How does an antibody grip a surface that is mostly charged and polar? The site on this target, a heavy-metal-associated domain-containing protein from Bacillota, consists of helices studded with glutamates and basic residues, a little exposed leucine, and neighboring loops rich in asparagine and glycine. Water already suits most of these groups, so a binder has to replace the hydrogen bonds it displaces while fitting the surface closely.

The target sequence: MSIVSAYFKVENINGKHGTQELKRELDMLQGVTSVSVNDKAENITVDFDTTGVKKEQLKTKIEELGYSITQMRFENQIM

The starting antibody Fv, heavy and light variable domains: VH: EVQLLESGGGLVQPGGSLRLSCAASGISLSSPGRNYWVRQAPGKGLEWIGSILGTSSGSTYYADSAKGRFTISRDNSKNTLYLQMNSLRAEDTAVYYCARMSNLLGQVSNLWGQGTLVTVSS VL: DIQMTQSPSSLSASVGDRVTITCQASESINSNSLAWYQQKPGKAPKLLIYRASTLQSGVPSRFSGSGSGTDFTLTISSLQPEDFATYYCQQGLGGGGPPWTFGGGTKVEIK

Structure prediction before any mutation:
Amino acid sequence: MSIVSAYFKVENINGKHGTQELKRELDMLQGVTSVSVNDKAENITVDFDTTGVKKEQLKTKIEELGYSITQMRFENQIM
Amino acid sequence: EVQLLESGGGLVQPGGSLRLSCAASGISLSSPGRNYWVRQAPGKGLEWIGSILGTSSGSTYYADSAKGRFTISRDNSKNTLYLQMNSLRAEDTAVYYCARMSNLLGQVSNLWGQGTLVTVSS
Amino acid sequence: DIQMTQSPSSLSASVGDRVTITCQASESINSNSLAWYQQKPGKAPKLLIYRASTLQSGVPSRFSGSGSGTDFTLTISSLQPEDFATYYCQQGLGGGGPPWTFGGGTKVEIK
Repeated sequence: MSIVSAYFKVENINGKHGTQELKRELDMLQGVTSVSVNDKAENITVDFDTTGVKKEQLKTKIEELGYSITQMRFENQIM
Repeated sequence: EVQLLESGGGLVQPGGSLRLSCAASGISLSSPGRNYWVRQAPGKGLEWIGSILGTSSGSTYYADSAKGRFTISRDNSKNTLYLQMNSLRAEDTAVYYCARMSNLLGQVSNLWGQGTLVTVSS
Repeated sequence: DIQMTQSPSSLSASVGDRVTITCQASESINSNSLAWYQQKPGKAPKLLIYRASTLQSGVPSRFSGSGSGTDFTLTISSLQPEDFATYYCQQGLGGGGPPWTFGGGTKVEIK
């Protein structure tokens, strides 16, 4: 229905293995359209369709993989 | 009371197969977290074998020593984790532990079973 | 895979001694993925420290962890008789991603 951009700041994204797992697991959620992980800036950006996946599922997945979210922000992409 | 209980260990010949079970009580294996197997050969250290995530598709990950021979699965209706071991070799002789790690709300829960012995010998 | 080299492989110390065990990763790792375990004979491992320095609930305060990058330490500030055990470090727990690896272990014996 509508596309939202989620911006997560997380503690200590570590290198290739952690980045690969984050991208893979978030991309697998139905409704996620893009994932960007920046380990140096310690942030994750997720674009998603709110009819397919909910904000809480994104948060839960990041925490399941072992990360602590310190900030999160959402932007609607309205036409 | 929260616990993990392994079963299915025993003596098996090289080339054989064995399925280990890990029954969970007091916690759901499908809640957010990582469910995993670790083995310890007699007198040796700990070796992670592989894991399965609690949520979503239940993604699995394997150590190189397990790839192609071992399969981790989960039956949510029985709240049970499985390790299917095929093409067993003498070096697979070990105590096999199931374990669970969750790290939600900044609080860590780390649970281990008591282990089940697998002996691979002719 | 990330290899964890643990030293010493064994040590013997007296009650009251300060004991330091080290673990070195083959490449820089996420400190949040570094854990320490205690294992007594015939028992499953018990988590002592996670995120390199955070003490697990119920673990005595004489245990502490430190380090970052490739070099990590477990310290027992005043060794007690019940601390006879083998200690393992592990990377991957809590955000490092698979595969996970353990150090080779350090056996601590009380004189």

Nothing here was measured in a lab: every structure and every outcome was computed. Numbering runs sequentially along each chain, without an antibody numbering scheme. Binder residues are labelled heavy or light, and all others belong to the target.

In the starting model, the heavy chain met the helical residues around Glu21, Glu25 and Glu64, while the light chain reached the loops around Asn12 and Tyr67. Each mutant added a single swap to the baseline, the best design up to that point, and the swap was kept only if it improved the prediction.

## Light Gly95Pro

Light Gly95, in CDR-L3, used its backbone to hydrogen-bond with Tyr67 and the backbone of Leu65. Relative to the starting design, the Gly95Pro mutant was predicted to improve binding, and it became the baseline.

The proline gave up those bonds and rested against Gly66 and Tyr67, while light Asn30 rearranged its contacts with Asn12 and Asn14. A compact side chain probably filled space that glycine had left empty.

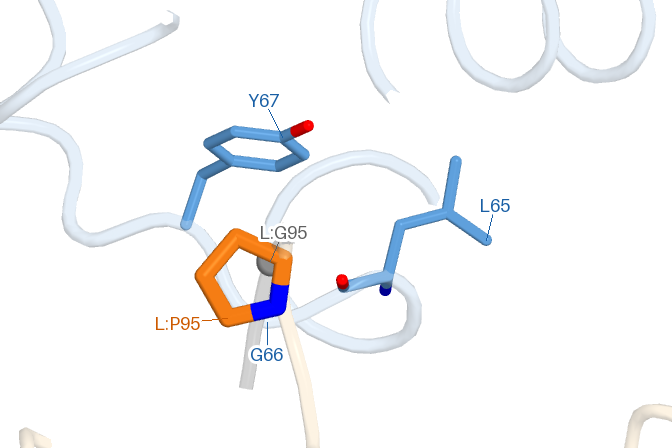
Light Gly95Pro beside target Leu65, Gly66 and Tyr67, with the old side chain gray, the new one orange and the target's residues blue. Each close-up shows one of several predicted models, with close polar atoms joined by dashes; the text goes by what most predictions agree on, which may be fewer bonds.

## Heavy Pro32Asn

Heavy Pro32, in CDR-H1, lay against Thr60 and Glu64. Modelled with the target, the Pro32Asn mutant appeared to be a weaker binder.

Asparagine touched the same residues, so the contacts don't explain the decline. The loop may have missed proline's stiffness.

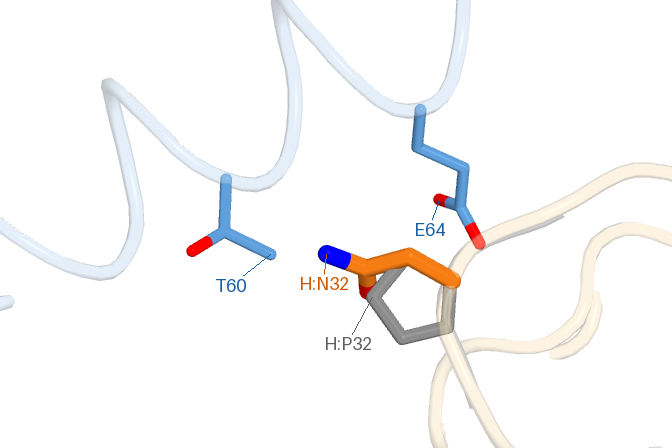
Heavy Pro32Asn with target Thr60 and Glu64.

## Heavy Arg34Tyr

Heavy Arg34 formed a salt bridge with Glu21, leaned on Leu65 and hydrogen-bonded to that leucine's backbone. Swapping it for tyrosine was expected to lower affinity sharply.

Tyrosine still touched Leu65 and managed a hydrogen bond to Glu21, but the salt bridge and the bond to the backbone were gone. A neutral ring seems a poor substitute for a positive group that can serve a carboxylate and a carbonyl at once.

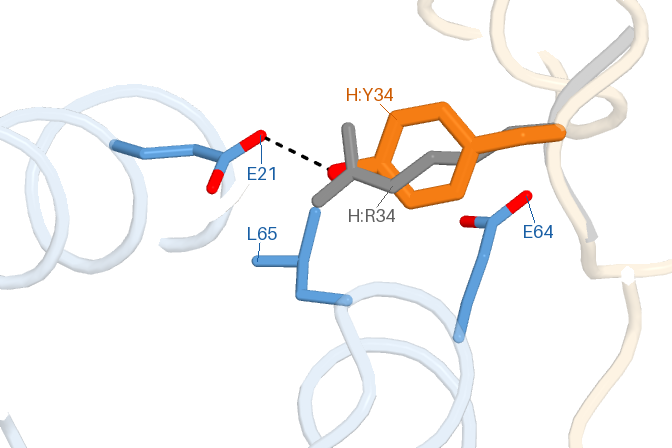
Heavy Arg34Tyr with target Glu21, Glu64 and Leu65.

## Heavy Gly33Asp

The backbone of heavy Gly33 hydrogen-bonded to Glu64. Bearing the Gly33Asp swap, the antibody was predicted to bind far less strongly.

Aspartate found no lasting contact with the target. Heavy Pro32 also came away from Thr60, and heavy Leu53 from Glu25 and Glu64. Putting a negative side chain where the backbone had met a glutamate plausibly brought both repulsion and crowding.

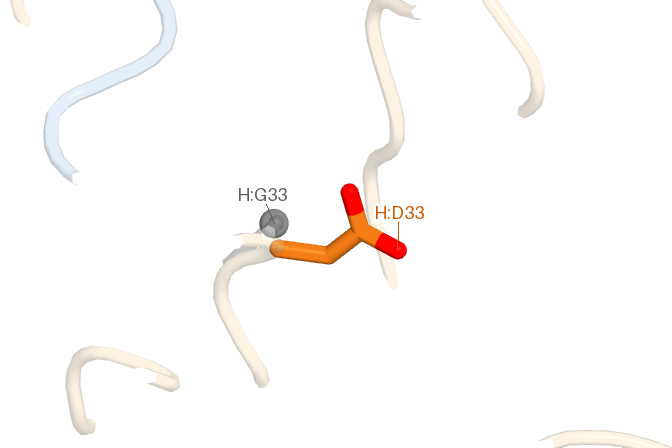
Heavy Gly33Asp, with the old binder laid onto the new pose and no target residue near enough to draw.

## Light Asn32Ile

In the baseline, light Asn32 of CDR-L1 only brushed Glu11 and Asn12. Introducing Asn32Ile brought a steep decline in predicted binding.

Isoleucine settled against Asn12, but light Gly96 lost its backbone-to-backbone hydrogen bond with Gly18, and heavy Tyr61 left Glu21. Isoleucine branches right beside the main chain, and that shape may have disturbed how the neighboring loops sat.

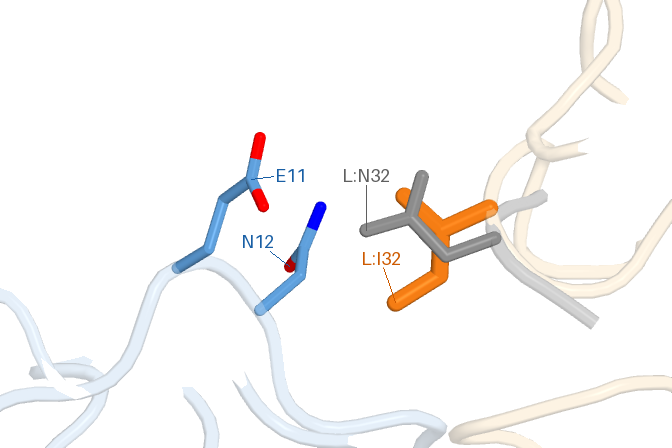
Light Asn32Ile with target Glu11 and Asn12.

## Light Gly94Phe

Light Gly94 sat at the fringe of Leu65 and Gly66. In the computational screen, Gly94Phe was predicted to weaken binding.

The phenylalanine took up contact with Gly66 as light Pro95 lost it, and the bond between light Gly96 and Gly18 disappeared. Despite gains at Asn12 and His17, the large ring seems to have pushed CDR-L3 into a poorer fit.

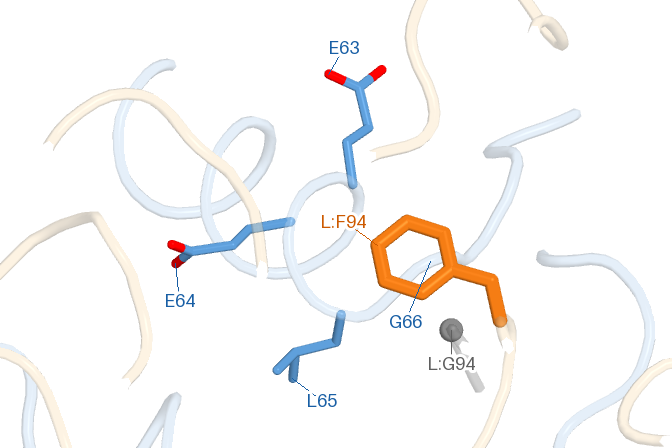
Light Gly94Phe with target Glu63, Glu64, Leu65 and Gly66.

## Heavy Leu53Val

Heavy Leu53, in CDR-H2, nestled among Glu25, Glu64 and Leu65. What Leu53Val did to predicted binding was reduce it greatly.

Valine only skimmed Glu21 and Leu65, and the antibody shifted on the target. Heavy Gly33 and heavy Arg34 lost their hydrogen bonds to Glu64 and Leu65, while the light chain picked up contacts with Asn12 and Glu42. Leucine's extra reach probably seated the heavy chain on the main hydrophobic spot of this polar site.

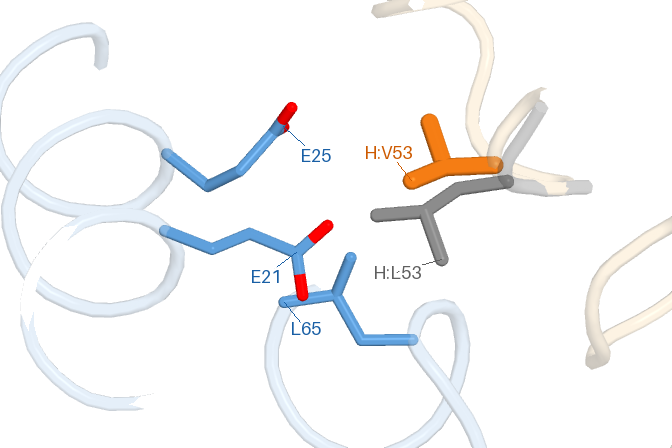
Heavy Leu53Val with target Glu21, Glu25 and Leu65, the old binder laid onto the new pose.

## Light Gly97Thr

Light Gly97 passed close to His17, Gly18 and Glu21, hardly engaging them. In the modelled complex, the Gly97Thr mutant looked like a much weaker binder.

Threonine reached His17 and heavy Tyr61 gained a hydrogen bond to Glu21, but light Gly96 let go of Gly18. Backbones must come close to bond with each other, and a side chain next door may have prevented that approach.

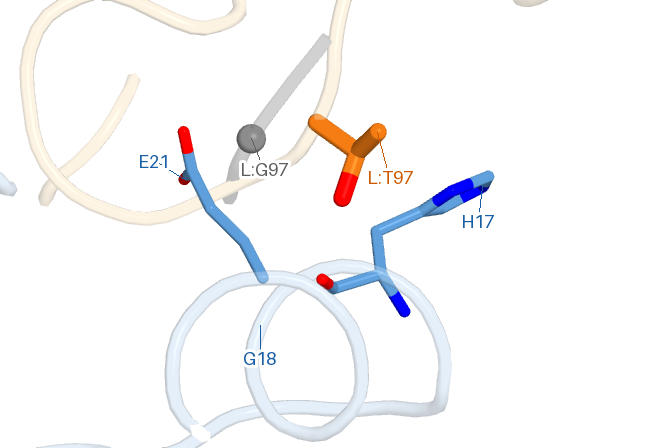
Light Gly97Thr with target His17, Gly18 and Glu21.

## Light Gly97Leu

The same glycine, with its faint contacts to His17, Gly18 and Glu21, was next swapped for leucine. Gly97Leu was expected to cut affinity severely.

Leucine lay against Asn14 and His17, yet the Gly18 bond vanished again, along with a hydrogen bond from light Asn30 to Asn12. With polar and greasy replacements faring alike, this position likely depends on glycine's small size or backbone freedom.

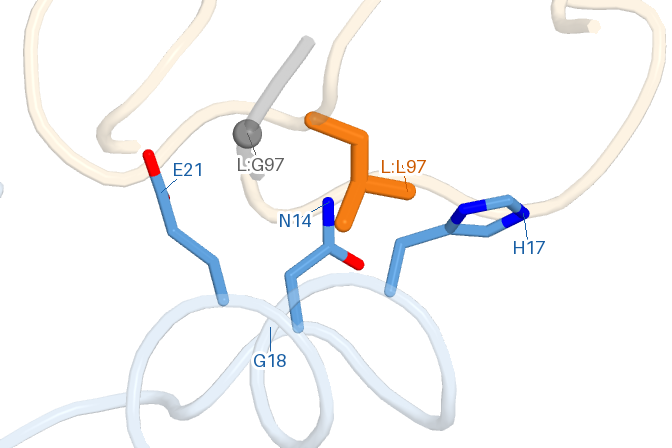
Light Gly97Leu with target Asn14, His17, Gly18 and Glu21.

## Light Pro95Thr

Light Pro95 rested on Gly66 and Tyr67. With threonine in its place, the antibody was predicted to bind less strongly.

Threonine touched Tyr67 and hydrogen-bonded to it through the backbone, but lost Gly66, and light Asn30 dropped a hydrogen bond to Asn12. The branched side chain may have fitted this spot less neatly than the ring.

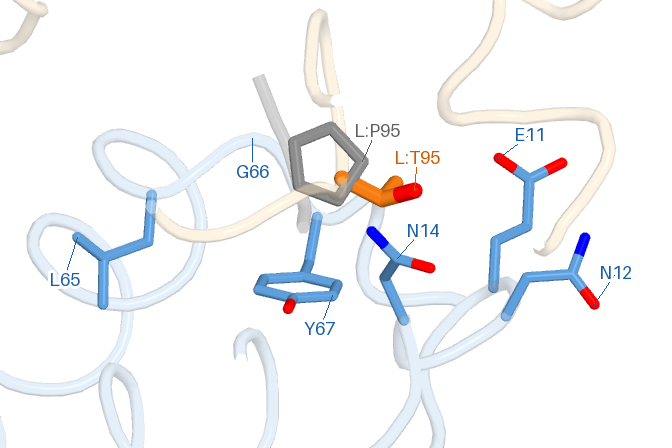
Light Pro95Thr with target Glu11, Asn12, Asn14, Leu65, Gly66 and Tyr67.

## Light Pro99Glu

Light Pro99 made only glancing contact with His17. Introducing Pro99Glu led to a drop in predicted binding.

Glutamate stayed just as peripheral, but light Gly96 traded its bond with Gly18 for one with Tyr67. The proline probably mattered for shaping the loop, though an added negative charge near this glutamate-rich site could also have hurt.

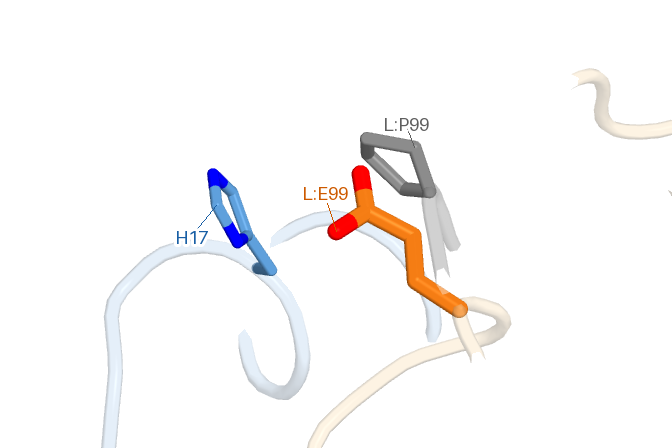
Light Pro99Glu with target His17.

## Heavy Ser57Pro

Heavy Ser57, in CDR-H2, grazed Glu25, Met28 and Lys61. The screen predicted that Ser57Pro would strengthen binding, so it joined light Gly95Pro in the baseline.

Proline itself only grazed those residues and Leu29. Next door, however, heavy Ser56 gained a backbone hydrogen bond to Lys61, while heavy Tyr61 lost contact with Glu21. The ring may have held the loop in a shape that presented its backbone to the lysine.

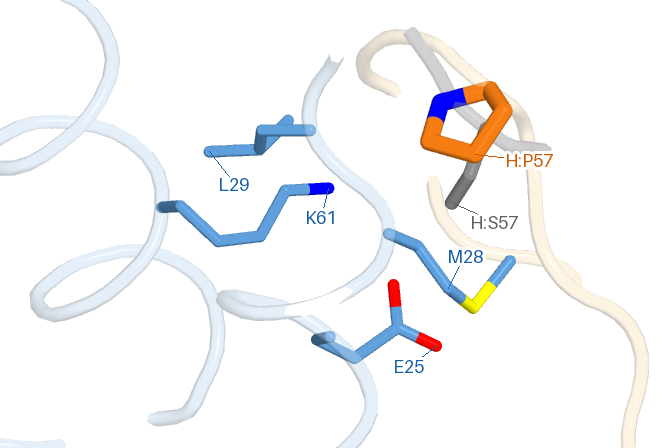
Heavy Ser57Pro with target Glu25, Met28, Leu29 and Lys61.

## Light Pro98Leu

Light Pro98 sat against Glu21. Compared with the new baseline, the predicted effect of Pro98Leu was to reduce binding.

Although larger, leucine scarcely reached His17 and Glu21. Hydrogen bonds from light Asn30 to Asn14, light Pro95 to Tyr67 and light Gly96 to Gly18 all disappeared. Losses this widespread suggest that the proline had braced CDR-L3.

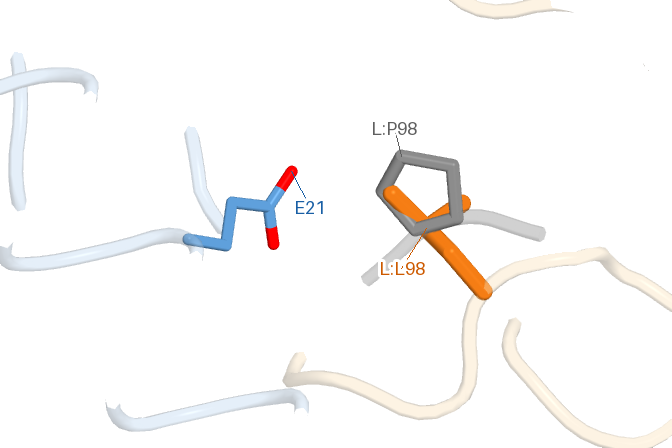
Light Pro98Leu with target Glu21.

## Light Pro95Ser

In this baseline, light Pro95 lay on Gly66 and Tyr67 and also had a backbone hydrogen bond to Tyr67. Modelled in the complex, the Pro95Ser mutant seemed about equal as a binder, so the proline stayed.

Serine preserved all of those contacts, and heavy Tyr61 returned to Glu21. A compact fit therefore seems to matter more here than proline's rigidity.

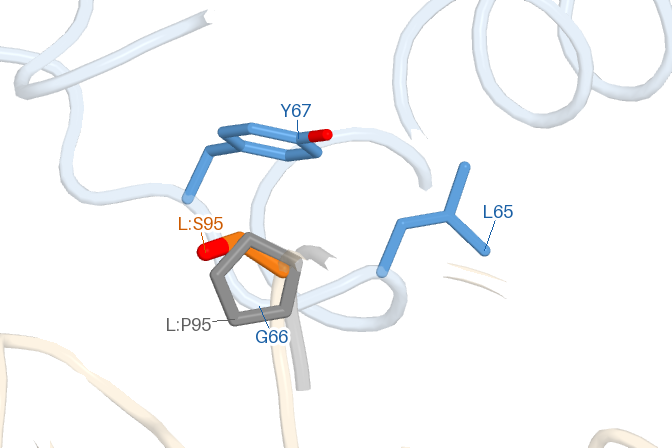
Light Pro95Ser with target Leu65, Gly66 and Tyr67.

## Light Asn32Met

Light Asn32 now rested against Asn12. Asn32Met was expected to leave affinity essentially intact, and it was not carried forward.

Methionine kept that contact, although light Asn30 lost a hydrogen bond to Asn12. Since this nonpolar residue was tolerated, isoleucine's earlier trouble more likely came from its branched shape than from its greasiness, with the caveat that the baselines differed.

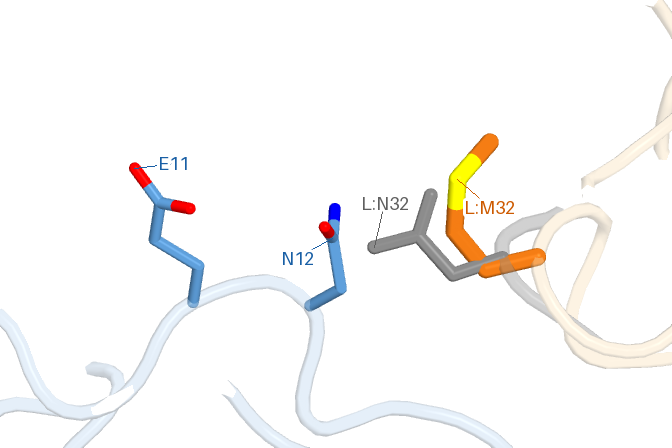
Light Asn32Met with target Glu11 and Asn12.

## Light Pro95Leu

Light Pro95, touching Gly66 and both touching and bonding to Tyr67, was swapped for leucine. Carrying Pro95Leu, the antibody was predicted to bind more weakly.

Leucine touched both residues but lost the hydrogen bond. Light Gly96 parted from Gly18, light Asn30 lost its bond to Asn14, and contacts around Glu21 were reshuffled. Taken with the threonine and serine mutants, this suggests room for only a small side chain without a protruding branch.

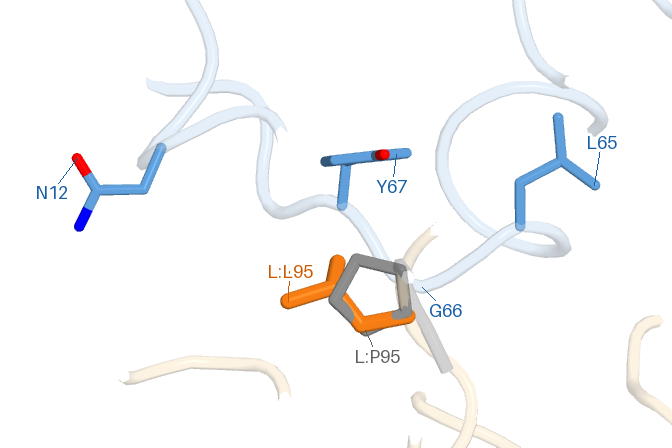
Light Pro95Leu with target Asn12, Leu65, Gly66 and Tyr67.

## Light Asn30Arg

Light Asn30 hydrogen-bonded to the Asn12 side chain and the backbones of Asn12 and Asn14, while lying against Asn14. Introducing Asn30Arg gave a decline in computed binding.

Arginine stretched along Asn12 and Asn14 and bonded to the Ile13 backbone, but the original hydrogen bonds were lost, as was the one between light Gly96 and Gly18. A short amide that both donates and accepts probably matches this loop better than a long side chain that only donates.

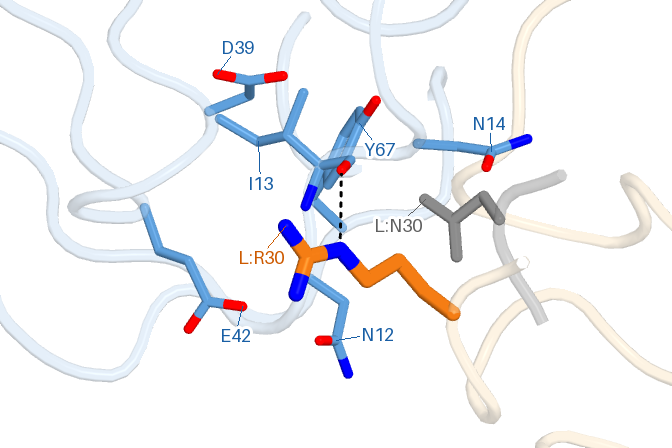
Light Asn30Arg with target Asn12, Ile13, Asn14, Asp39, Glu42 and Tyr67.

## What this target wants

The best design overall combined light Gly95Pro + heavy Ser57Pro. It was predicted to bind better than the start, with a confidently modelled interface.

Its sequence: VH: EVQLLESGGGLVQPGGSLRLSCAASGISLSSPGRNYWVRQAPGKGLEWIGSILGTSPGSTYYADSAKGRFTISRDNSKNTLYLQMNSLRAEDTAVYYCARMSNLLGQVSNLWGQGTLVTVSS VL: DIQMTQSPSSLSASVGDRVTITCQASESINSNSLAWYQQKPGKAPKLLIYRASTLQSGVPSRFSGSGSGTDFTLTISSLQPEDFATYYCQQGLGPGGPPWTFGGGTKVEIK

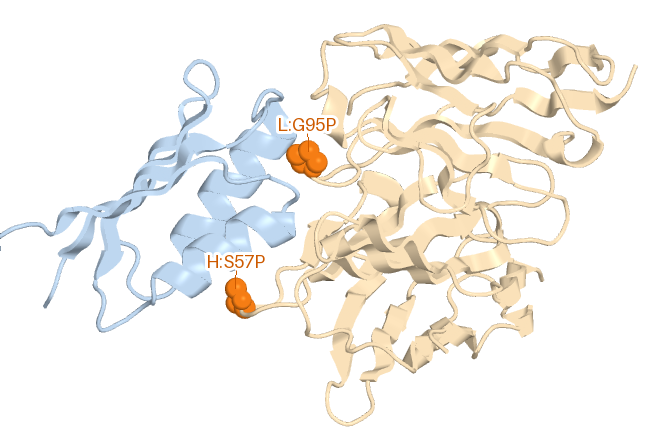
The final complex, with the target pale blue, the binder pale orange and the side chains that differ from the start as orange spheres.

On the helices, the predictions favor a positive charge at heavy Arg34 for Glu21, a full-length hydrophobic side chain at heavy Leu53 for Leu65, and an unobstructed backbone at heavy Gly33 for Glu64. Heavy Thr55, Ser59 and Tyr61 added hydrogen bonds to Lys61, Glu64, Glu25 and Arg24, though none was tested by a swap.

On the loops, they favor a short amide at light Asn30, a compact proline or serine at light 95, and glycines at light 94 and 97. Light 32 accepted asparagine or methionine. Prolines at heavy 32 and 57 and light 98 and 99 each beat the alternative tried, probably by holding their loops in shape.

The predictions argue against an acid facing Glu64, a shorter side chain at heavy 53, isoleucine at light 32 and added bulk in CDR-L3. Every mutant that lost the backbone bond between light Gly96 and Gly18 was predicted to bind worse, even when it gained contacts elsewhere. For this site, the models favor well-shaped loops that bring their backbones close to the target.